# Mutating an antibody against a PIN family toxin

The surface this antibody Fv covers is a patch of helices, with adjoining loops and strands, where leucines lie among charged and polar side chains. It belongs to a PIN family toxin component of a Cyclobacteriaceae toxin-antitoxin system.

Target sequence: MKNRAFIDTNIFLDLILDRGDFGSRVQKFLESSANRQVKLFTSVSCIQTIIYVLQKSNISPKVIRETIAKINLLVHLTQTNSEDIERAIQSEFKDLEDAILYQTAISNQCAYFITRNIKDFPKNFDKISVLLPEKF

Starting antibody: VH: QVQLVQSGAEVKKPGASVKVSCKASGYTFTDYAMNWVRQAPRQGLEWMGMISLYSGNARYAQKFKDRVTMTRDTSTSTVYMELSSLRSEDTAVYYCARSPTFRFYLSLEYWGQGTLVTVSS VL: DIVMTQTPLSLSVTPGQPASISCRSSESLLTPRGASLLYWYLHKPGQPPQLLIYLVSNRASGVPDRFSGSGSGTDFTLKISRVEAEDVGVYYCMQALYLDKTFGGGTKVEIK

Predicted structure:
């Protein structure tokens, strides 16, 4: 199976807002992904969340538009279907949004889920590798 | 209209430090990053690093990482680049250039006028 | 680090004639979506550098349509369809895929 990685919302925000040293870690992940020909994915809902957070951070509409255009150069967008929602609702995740993204990644045949919040994922998931960007 | 105005020319001795300023106007300062690029006499352009003006975090080219510090002052909309342990090879024109904060996609649309730093005995 | 190699090092052109500048990167500049993160700058005498072309082929604001860029991955070309006196200067390609951004060595364009 091809290398396919789903990218969580906060990974993009770390890059965009350059939060702590996480921006550099994400940059290195993107370089490695390009070198290794890894296909990158995120959901339309992640894009919407990014827009909301940037607006709340008082980033200008022009810069937000430019930022989303750049993300669209890097990743493929996925859809979430009703089966993903149903599986998420029945899951043991504490955070339902994370559960939905996780199920979306699985239904799009991603082998990796890239996030900072490893602790929030149940330990018994074997279908997808949940990794920090610097561990990829 | 975006303007980047740099501090004036400097003459330094080897081993000293220099701090070049770049004052921005005409846009929301914290929406962007600032890059520093230099050109030594009869040489090409060389990227030195960038600083996010939102977070204040900087990223330096490997060649300069032990000698360069980039900072910003949001109250004056000013960016600073300090280069230490100067050598004669550091004689160059130093430019600030604005980019998006998104490090992966770097368009240097607006440049300062340049600051000549001469390092001589 | 990514090495950007430009050829030729200098170019002497009769006014009104075309010019072509090559830029080759040591590694691919493709994103997963097939865009190449390659930029062209012009450094005219007595002025700061200016952006000419972004993302291989897009002209920056105010850049005449006689400038065009092409290429993908590792091989890129800047063309000037008819060189004018105001086009004199040093042309640089730049990659922005990797953390340490790198410029090509430059191509000096002069009028014969």
């Amino acid at each position: 199976m091809k290398n396919r990685a789903f990218i969580d919302t906060n990974i993009f925000l770390d890059l965009i807002l350059d939060r702590g040293d996480f921006g550099s870690r994400v940059q290195k992940f993107l370089e490695s992904s390009a070198n290794r020909q890894v296909k990158l994915f995120t959901s339309v809902s992640c894009i919407q969340t990014i827009i909301y957070v940037l607006q709340k951070s008082n980033i200008s509409p022009k810069v937000i538009r430019e930022t989303i255009a750049k993300i669209n150069l890097l990743v493929h967008l996925t859809q979430t279907n009703s089966e993903d929602i149903e599986r998420a609702i029945q899951s043991e995740f504490k955070d339902l949004e994370d559960a939905i993204l996780y199920q979306t990644a699985i239904s799009n045949q991603c082998a990796y889920f890239i996030t900072r919040n490893i602790k929030d994922f149940p330990k018994n998931f074997d279908k997808i590798s949940v990794l920090l960007p610097e561990k990829f | 209209q975006v303007q980047l105005v740099q501090s004036g020319a400097e003459v330094k001795k080897p081993g000293a430090s220099v701090k070049v300023s770049c004052k921005a106007s005409g846009y929301t300062f914290t929406d962007y990053a600032m890059n520093w690029v230099r050109q030594a006499p009869r040489q090409g352009l060389e990227w030195m690093g960038m600083i996010s003006l939102y977070s204040g975090n900087a990223r330096y080219a490997q060649k300069f990482k032990d000698r360069v510090t980039m900072t910003r002052d949001t109250s004056t909309s000013t960016v600073y680049m300090e280069l230490s342990s100067l050598r004669s090879e550091d004689t160059a024109v130093y430019y600030c250039a604005r980019s998006p904060t998104f490090r992966f996609y770097l368009s240097l649309e607006y440049w300062g006028q340049g600051t000549l730093v001469t390092v001589s005995s | 680090d990514i090495v950007m190699t430009q050829t030729p090092l200098s170019l002497s052109v009769t006014p009104g004639q075309p010019a072509s500048i090559s830029c080759r990167s040591s590694e691919s500049l493709l994103t997963p979506r097939g865009a190449s993160l390659l930029y062209w700058y012009l450094h005219k005498p007595g002025q700061p550098p200016q952006l000419l072309i972004y993302l291989v082929s897009n002209r920056a604001s105010g850049v005449p349509d006689r400038f065009s860029g092409s290429g993908s991955g590792t091989d890129f070309t800047l063309k000037i369809s008819r060189v004018e006196a105001e086009d004199v200067g040093v042309y640089y390609c730049m990659q922005a895929l990797y953390l340490d951004k790198t410029f090509g060595g430059g191509t000096k364009v002069e009028i014969k």

All structures and effects here are computed predictions, with nothing measured at the bench. Antibody residues are marked HC (heavy chain) or LC (light chain), and unmarked residues are the target's. Numbering runs sequentially along each chain. Each mutant is built from, and compared with, the best design so far, called the working design.

## LC proline 32 to serine and LC leucine 99 to serine

LC Pro32, in CDR-L1, rests against Leu40. LC Leu99, in CDR-L3, touches Gln27 and Lys28, and its backbone hydrogen-bonds to Glu31. With serine at both positions, predicted affinity increases greatly, and this becomes the working design.

LC Ser32 adds hydrogen bonds to the Leu40 backbone and His76, while LC Ser99 adds one to Glu31. Small hydroxyl side chains probably suit these polar partners, though neither mutation can be credited alone.

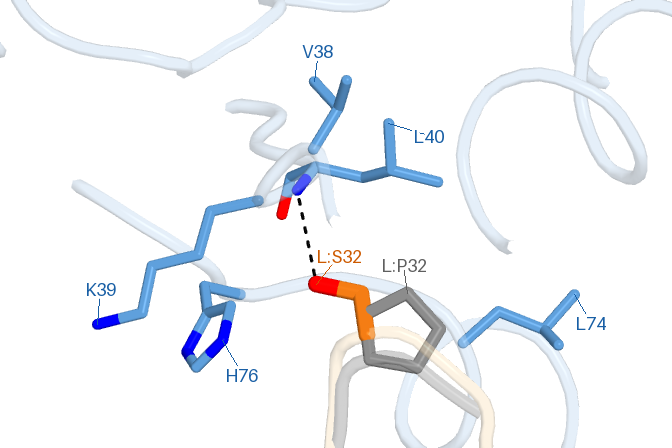
LC proline 32 to serine near Leu40 and His76, with the old side chain gray, the new one orange and target residues blue. Throughout, dashed lines are the polar contacts of just the one model drawn; the text goes by what most predictions agree on, which may be fewer bonds.

## LC serine 32 to arginine and LC serine 99 to methionine

The same serines, bonded to Leu40, His76 and Glu31, now give way to longer side chains. This is predicted to diminish binding severely, so the serines stay. The antibody cannot be placed reliably, leaving crowding and lost hydrogen bonds as guesses at the cause.

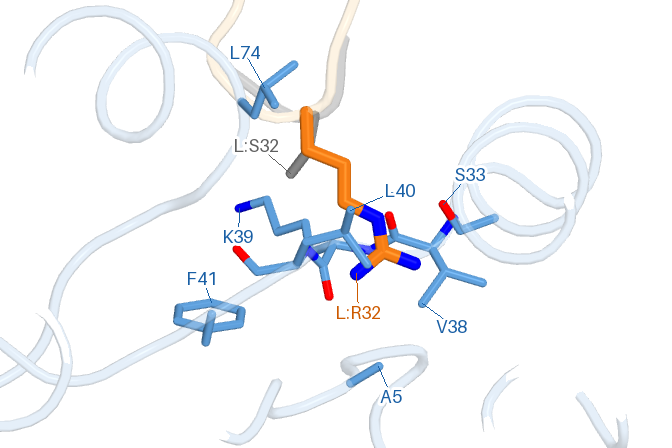
LC serine 32 to arginine, overlaid on the working design's pose near Val38, Lys39 and Leu40.

## HC tyrosine 105 to tryptophan

HC Tyr105, in CDR-H3, lies against Lys70 and Leu73. Tryptophan leaves predicted affinity about the same. Its larger ring meets the same partners, apparently adding nothing useful, and tyrosine is retained.

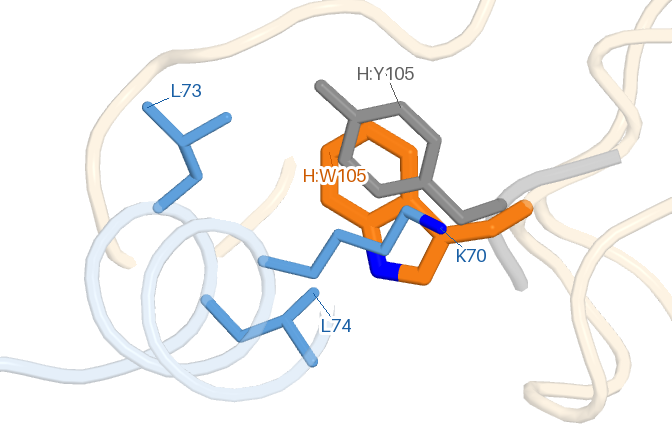
HC tyrosine 105 to tryptophan beside Lys70, Leu73 and Leu74.

## HC arginine 103 to leucine and LC arginine 33 to aspartate

HC Arg103, in CDR-H3, touches Leu15, forms a salt bridge with Asp18 and hydrogen-bonds to Ser24. LC Arg33 lies along Leu73, Val75 and His76. Replacing both sharply decreases predicted affinity, and the pair is dropped.

HC Leu103 keeps only Leu15, while HC Arg59 takes up Asp18. LC Asp33 bonds to Val75 and His76, but neighboring LC Thr31 and LC Ser32 lose hydrogen bonds. Either mutation could be responsible.

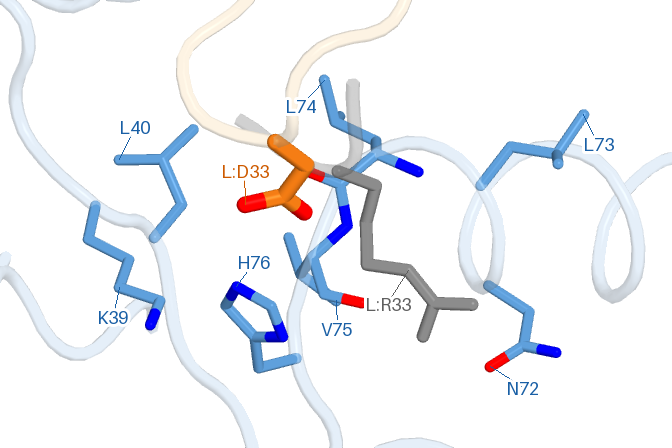
LC arginine 33 to aspartate near Leu73, Val75 and His76.

## HC aspartate 31 to valine and LC arginine 33 to lysine

HC Asp31, in CDR-H1, hydrogen-bonds to Ser60 and touches Val63, while LC Arg33 covers Leu73, Val75 and His76. Predicted affinity decreases greatly for this mutant, so both residues stay.

LC Lys33 bonds to Asn72 and Val75, but HC Val31 only grazes Leu17 and Ile59. The antibody shifts and loses hydrogen bonds to Asp18 and Glu31, which may outweigh any local gain.

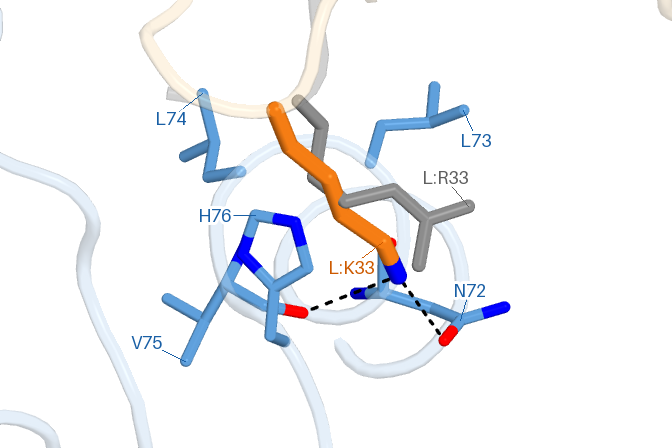
LC arginine 33 to lysine beside Asn72, Val75 and His76.

## HC tyrosine 105 to glutamine and LC serine 32 to asparagine

Amides replace HC Tyr105, against Lys70 and Leu73, and LC Ser32, against Leu40 and His76. The pair is predicted to diminish binding and is set aside.

HC Gln105 hydrogen-bonds to Lys70 and LC Asn32 reaches the Val38 backbone, while LC Tyr98 loses its bond to Asn35. Burying polar groups costs them their water, so the new bonds may not repay the loss of an aromatic ring.

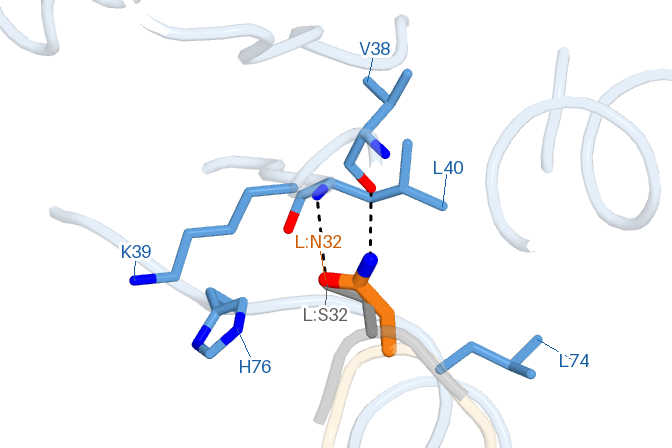
LC serine 32 to asparagine near Val38, Leu40 and His76.

## HC phenylalanine 104 to lysine

HC Phe104, in CDR-H3, presses against Gln27 and Leu30. Lysine here causes a large decrease in predicted affinity, and phenylalanine remains. No dependable bound structure emerges, but a flexible, charged side chain is plausibly a poor substitute for a ring beside leucine.

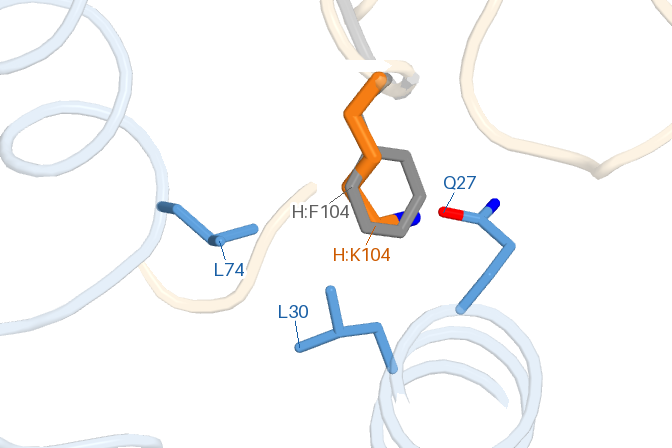
HC phenylalanine 104 to lysine with Gln27, Leu30 and Leu74.

## HC serine 52 to glutamate and HC phenylalanine 102 to aspartate

HC Ser52, in CDR-H2, skims Leu17 and Asp18. HC Phe102, in CDR-H3, nestles among Leu15, Ile16, Lys70, Ile71 and Leu74. Making both acidic is predicted to diminish binding greatly, and neither mutation is kept.

HC Glu52 finds no lasting partner. HC Asp102 forms a salt bridge with Lys70 but abandons the hydrophobic cluster, a likely contributor to the loss.

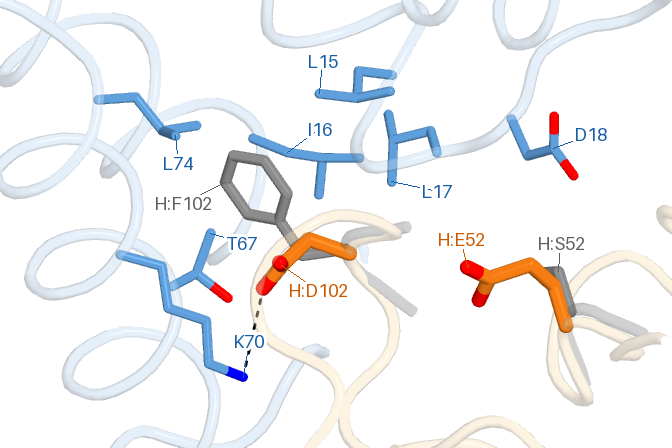
HC phenylalanine 102 to aspartate and HC serine 52 to glutamate near Leu15, Asp18 and Lys70.

## HC arginine 103 to leucine and HC leucine 106 to glutamate

HC Arg103 engages Leu15, Asp18 and Ser24, whereas HC Leu106, in the same loop, has no consistent contact. With these mutations predicted affinity increases, and both enter the working design.

HC Leu103 settles against Leu15, Ile16, Thr67 and Lys70, as HC Phe102 leaves Leu15 and Lys70. Salt bridges join HC Glu106 to Lys70 and HC Arg59 to Asp18. This arrangement seems to pair the charges while keeping hydrophobic surface covered. HC Leu103 fares very differently alongside LC Asp33, so the accompanying mutation matters.

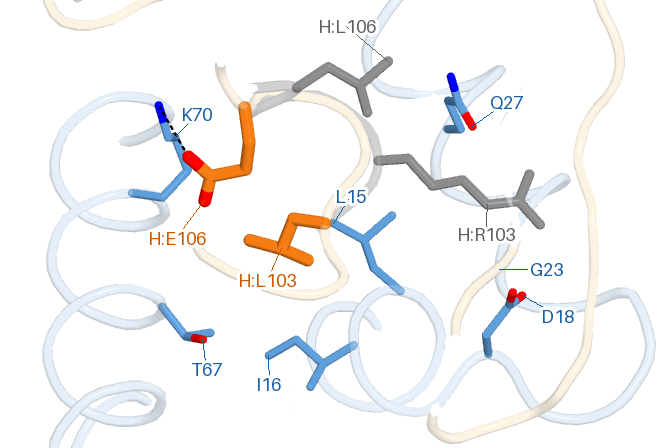
HC arginine 103 to leucine and HC leucine 106 to glutamate near Leu15, Ile16, Asp18 and Lys70.

## HC serine 55 to isoleucine

HC Ser55, in CDR-H2, lightly brushes Leu17 and Asp18. Predicted affinity holds roughly steady with isoleucine, so serine stays. HC Ile55 contacts Leu17 while HC Tyr54 lets go of it, suggesting an even trade.

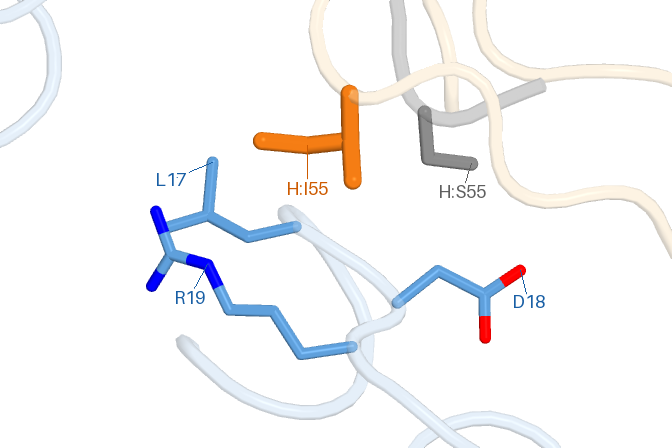
HC serine 55 to isoleucine beside Leu17, Asp18 and Arg19.

## HC asparagine 57 to aspartate and HC leucine 103 to tyrosine

HC Asn57, in CDR-H2, hydrogen-bonds to the backbone of Asp18 and Gly20, and HC Leu103 sits against Leu15, Ile16, Thr67 and Lys70. Predicted affinity decreases steeply, and the mutant is discarded.

HC Asp57 brings a negative charge close to Asp18, while HC Tyr103 leaves its hydrophobic partners to bond with Asp18. Repulsion and lost packing may both contribute.

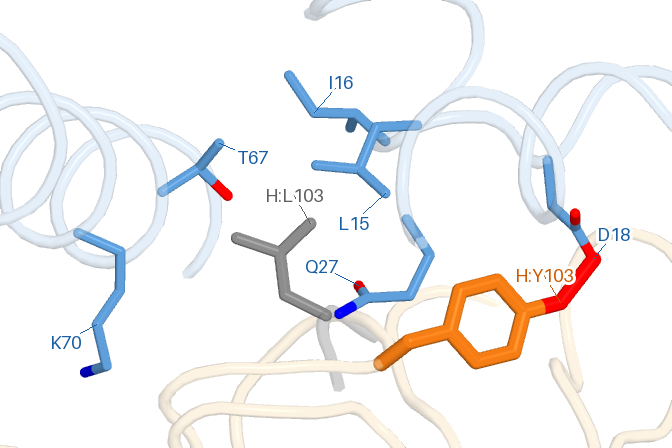
HC leucine 103 to tyrosine near Leu15, Ile16 and Asp18.

## HC tyrosine 105 to arginine

HC Tyr105 now contacts Leu30, Lys70 and Leu74, with a backbone hydrogen bond to Lys70. Arginine is predicted to diminish binding greatly and is not adopted.

It makes only glancing contact with Gln27, and HC Asp31 and HC Arg59 also lose contacts. Given the earlier tolerance of tryptophan, this site probably prefers a ring to a positive charge beside Lys70.

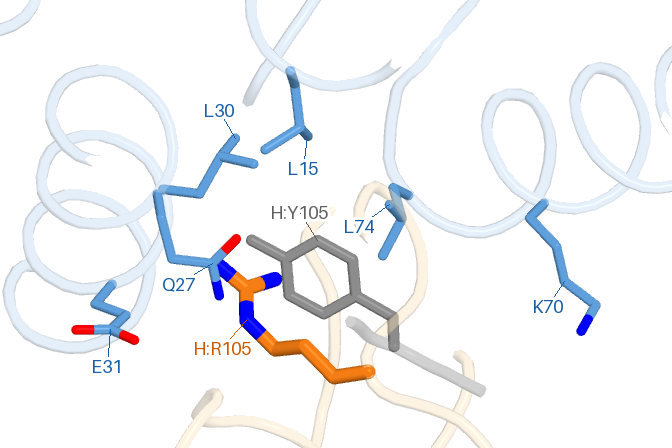
HC tyrosine 105 to arginine among Gln27, Leu30, Lys70 and Leu74.

## HC tyrosine 32 to tryptophan

HC Tyr32, in CDR-H1, leans on Val63. Enlarging the ring makes little difference to predicted affinity, so tyrosine remains. Tryptophan still reaches only Val63, and the contacts lost elsewhere, to Ile59 and Ile16, appear to cost little.

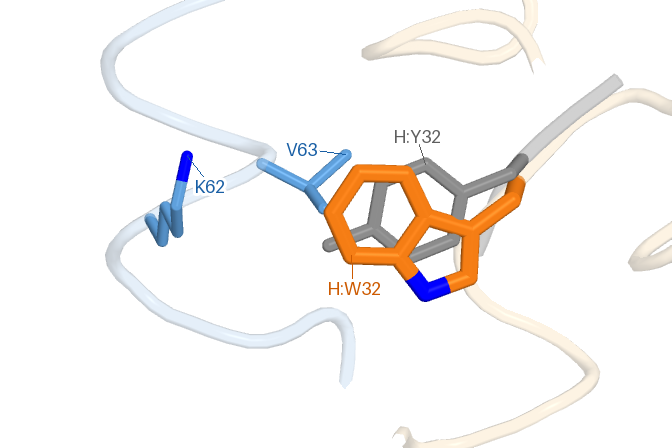
HC tyrosine 32 to tryptophan beside Lys62 and Val63.

## HC arginine 59 to leucine and LC alanine 35 to tyrosine

HC Arg59, in CDR-H2, pairs with Asp18 and hydrogen-bonds to Gln27. LC Ala35, in CDR-L1, touches Leu73. A large decrease in predicted affinity follows their replacement, and the working design stands.

HC Leu59 makes no stable contact, and LC Tyr35 still meets only Leu73. The missing salt bridge is a likely cause, although tyrosine's bulk could also matter.

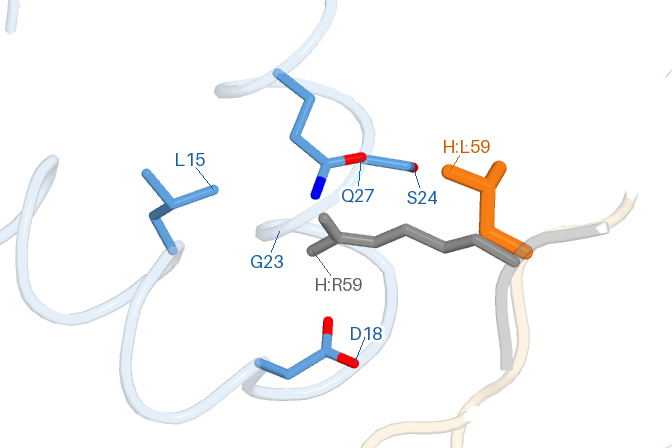
HC arginine 59 to leucine near Asp18 and Gln27.

## HC aspartate 31 to phenylalanine

HC Asp31 hydrogen-bonds to Ser60 and now touches both Ile59 and Val63. With phenylalanine, predicted affinity is essentially unchanged, and aspartate is kept. The ring spreads over Asn58, Ile59, Ser60 and Val63, so packing may compensate for the hydrogen bonds.

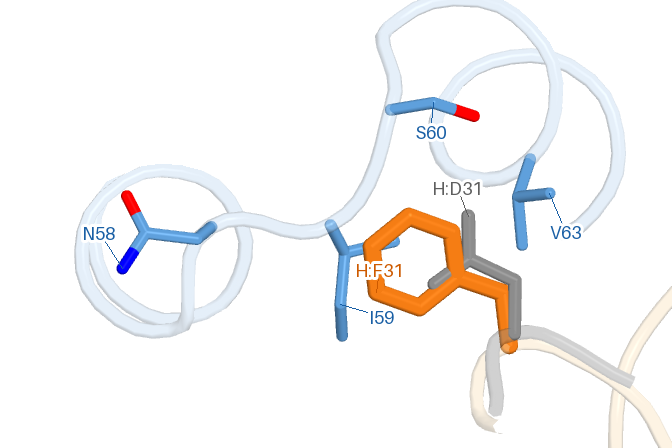
HC aspartate 31 to phenylalanine with Asn58, Ile59, Ser60 and Val63.

## HC phenylalanine 102 to leucine

In the rearranged CDR-H3, HC Phe102 rests on Ile16 and Ile59. Leucine is predicted to boost binding and joins the working design.

It only skims Ile16, Leu17 and Ile59, while HC Tyr105 gains Leu15. A smaller side chain may let the loop settle, but the contacts do not fully explain the gain.

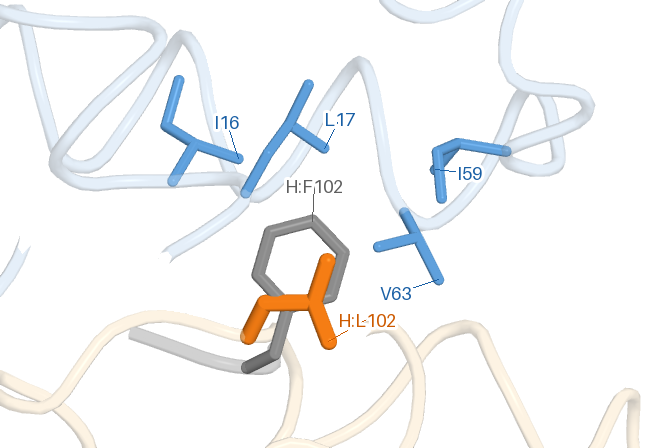
HC phenylalanine 102 to leucine near Ile16, Leu17 and Ile59.

## What this target wants from a binder

The best design overall carries LC Ser32, LC Ser99, HC Leu102, HC Leu103 and HC Glu106. Its predicted affinity is far above the starting antibody's, and its interface is modelled with confidence.

Final antibody: VH: QVQLVQSGAEVKKPGASVKVSCKASGYTFTDYAMNWVRQAPRQGLEWMGMISLYSGNARYAQKFKDRVTMTRDTSTSTVYMELSSLRSEDTAVYYCARSPTLLFYESLEYWGQGTLVTVSS VL: DIVMTQTPLSLSVTPGQPASISCRSSESLLTSRGASLLYWYLHKPGQPPQLLIYLVSNRASGVPDRFSGSGSGTDFTLKISRVEAEDVGVYYCMQALYSDKTFGGGTKVEIK

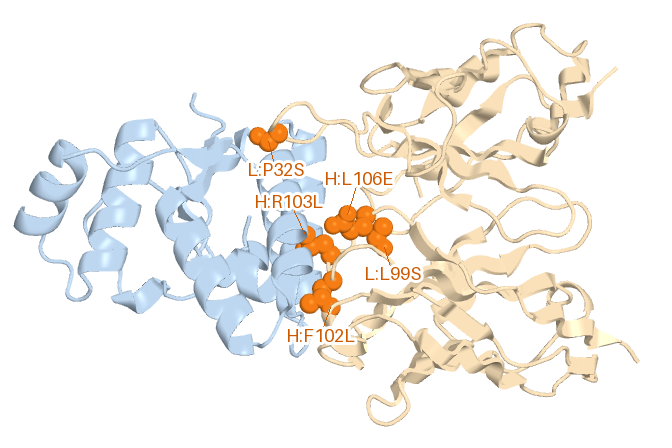
The final complex, with the target pale blue, the antibody pale orange and side chains that differ from the start as orange spheres.

The predictions favor a CDR-H3 that covers the hydrophobic surface around Leu15, Ile16, Leu30 and Leu74, with leucines at HC 102 and 103 and aromatic rings at HC 104 and 105. Around it they favor complementary charges: HC Glu106 for Lys70 and HC Arg59 for Asp18. On the light chain, they favor small hydrogen-bonding residues at LC 32 and 99, with arginine retained at LC 33. Several of these preferences rest on paired mutations.

Extra bulk at HC 31, 32 or 55 brings no predicted benefit. The predictions argue most directly against positive charges replacing the rings at HC 104 and 105. Less directly, they disfavor acids near Asp18 and long side chains at LC 32 and 99.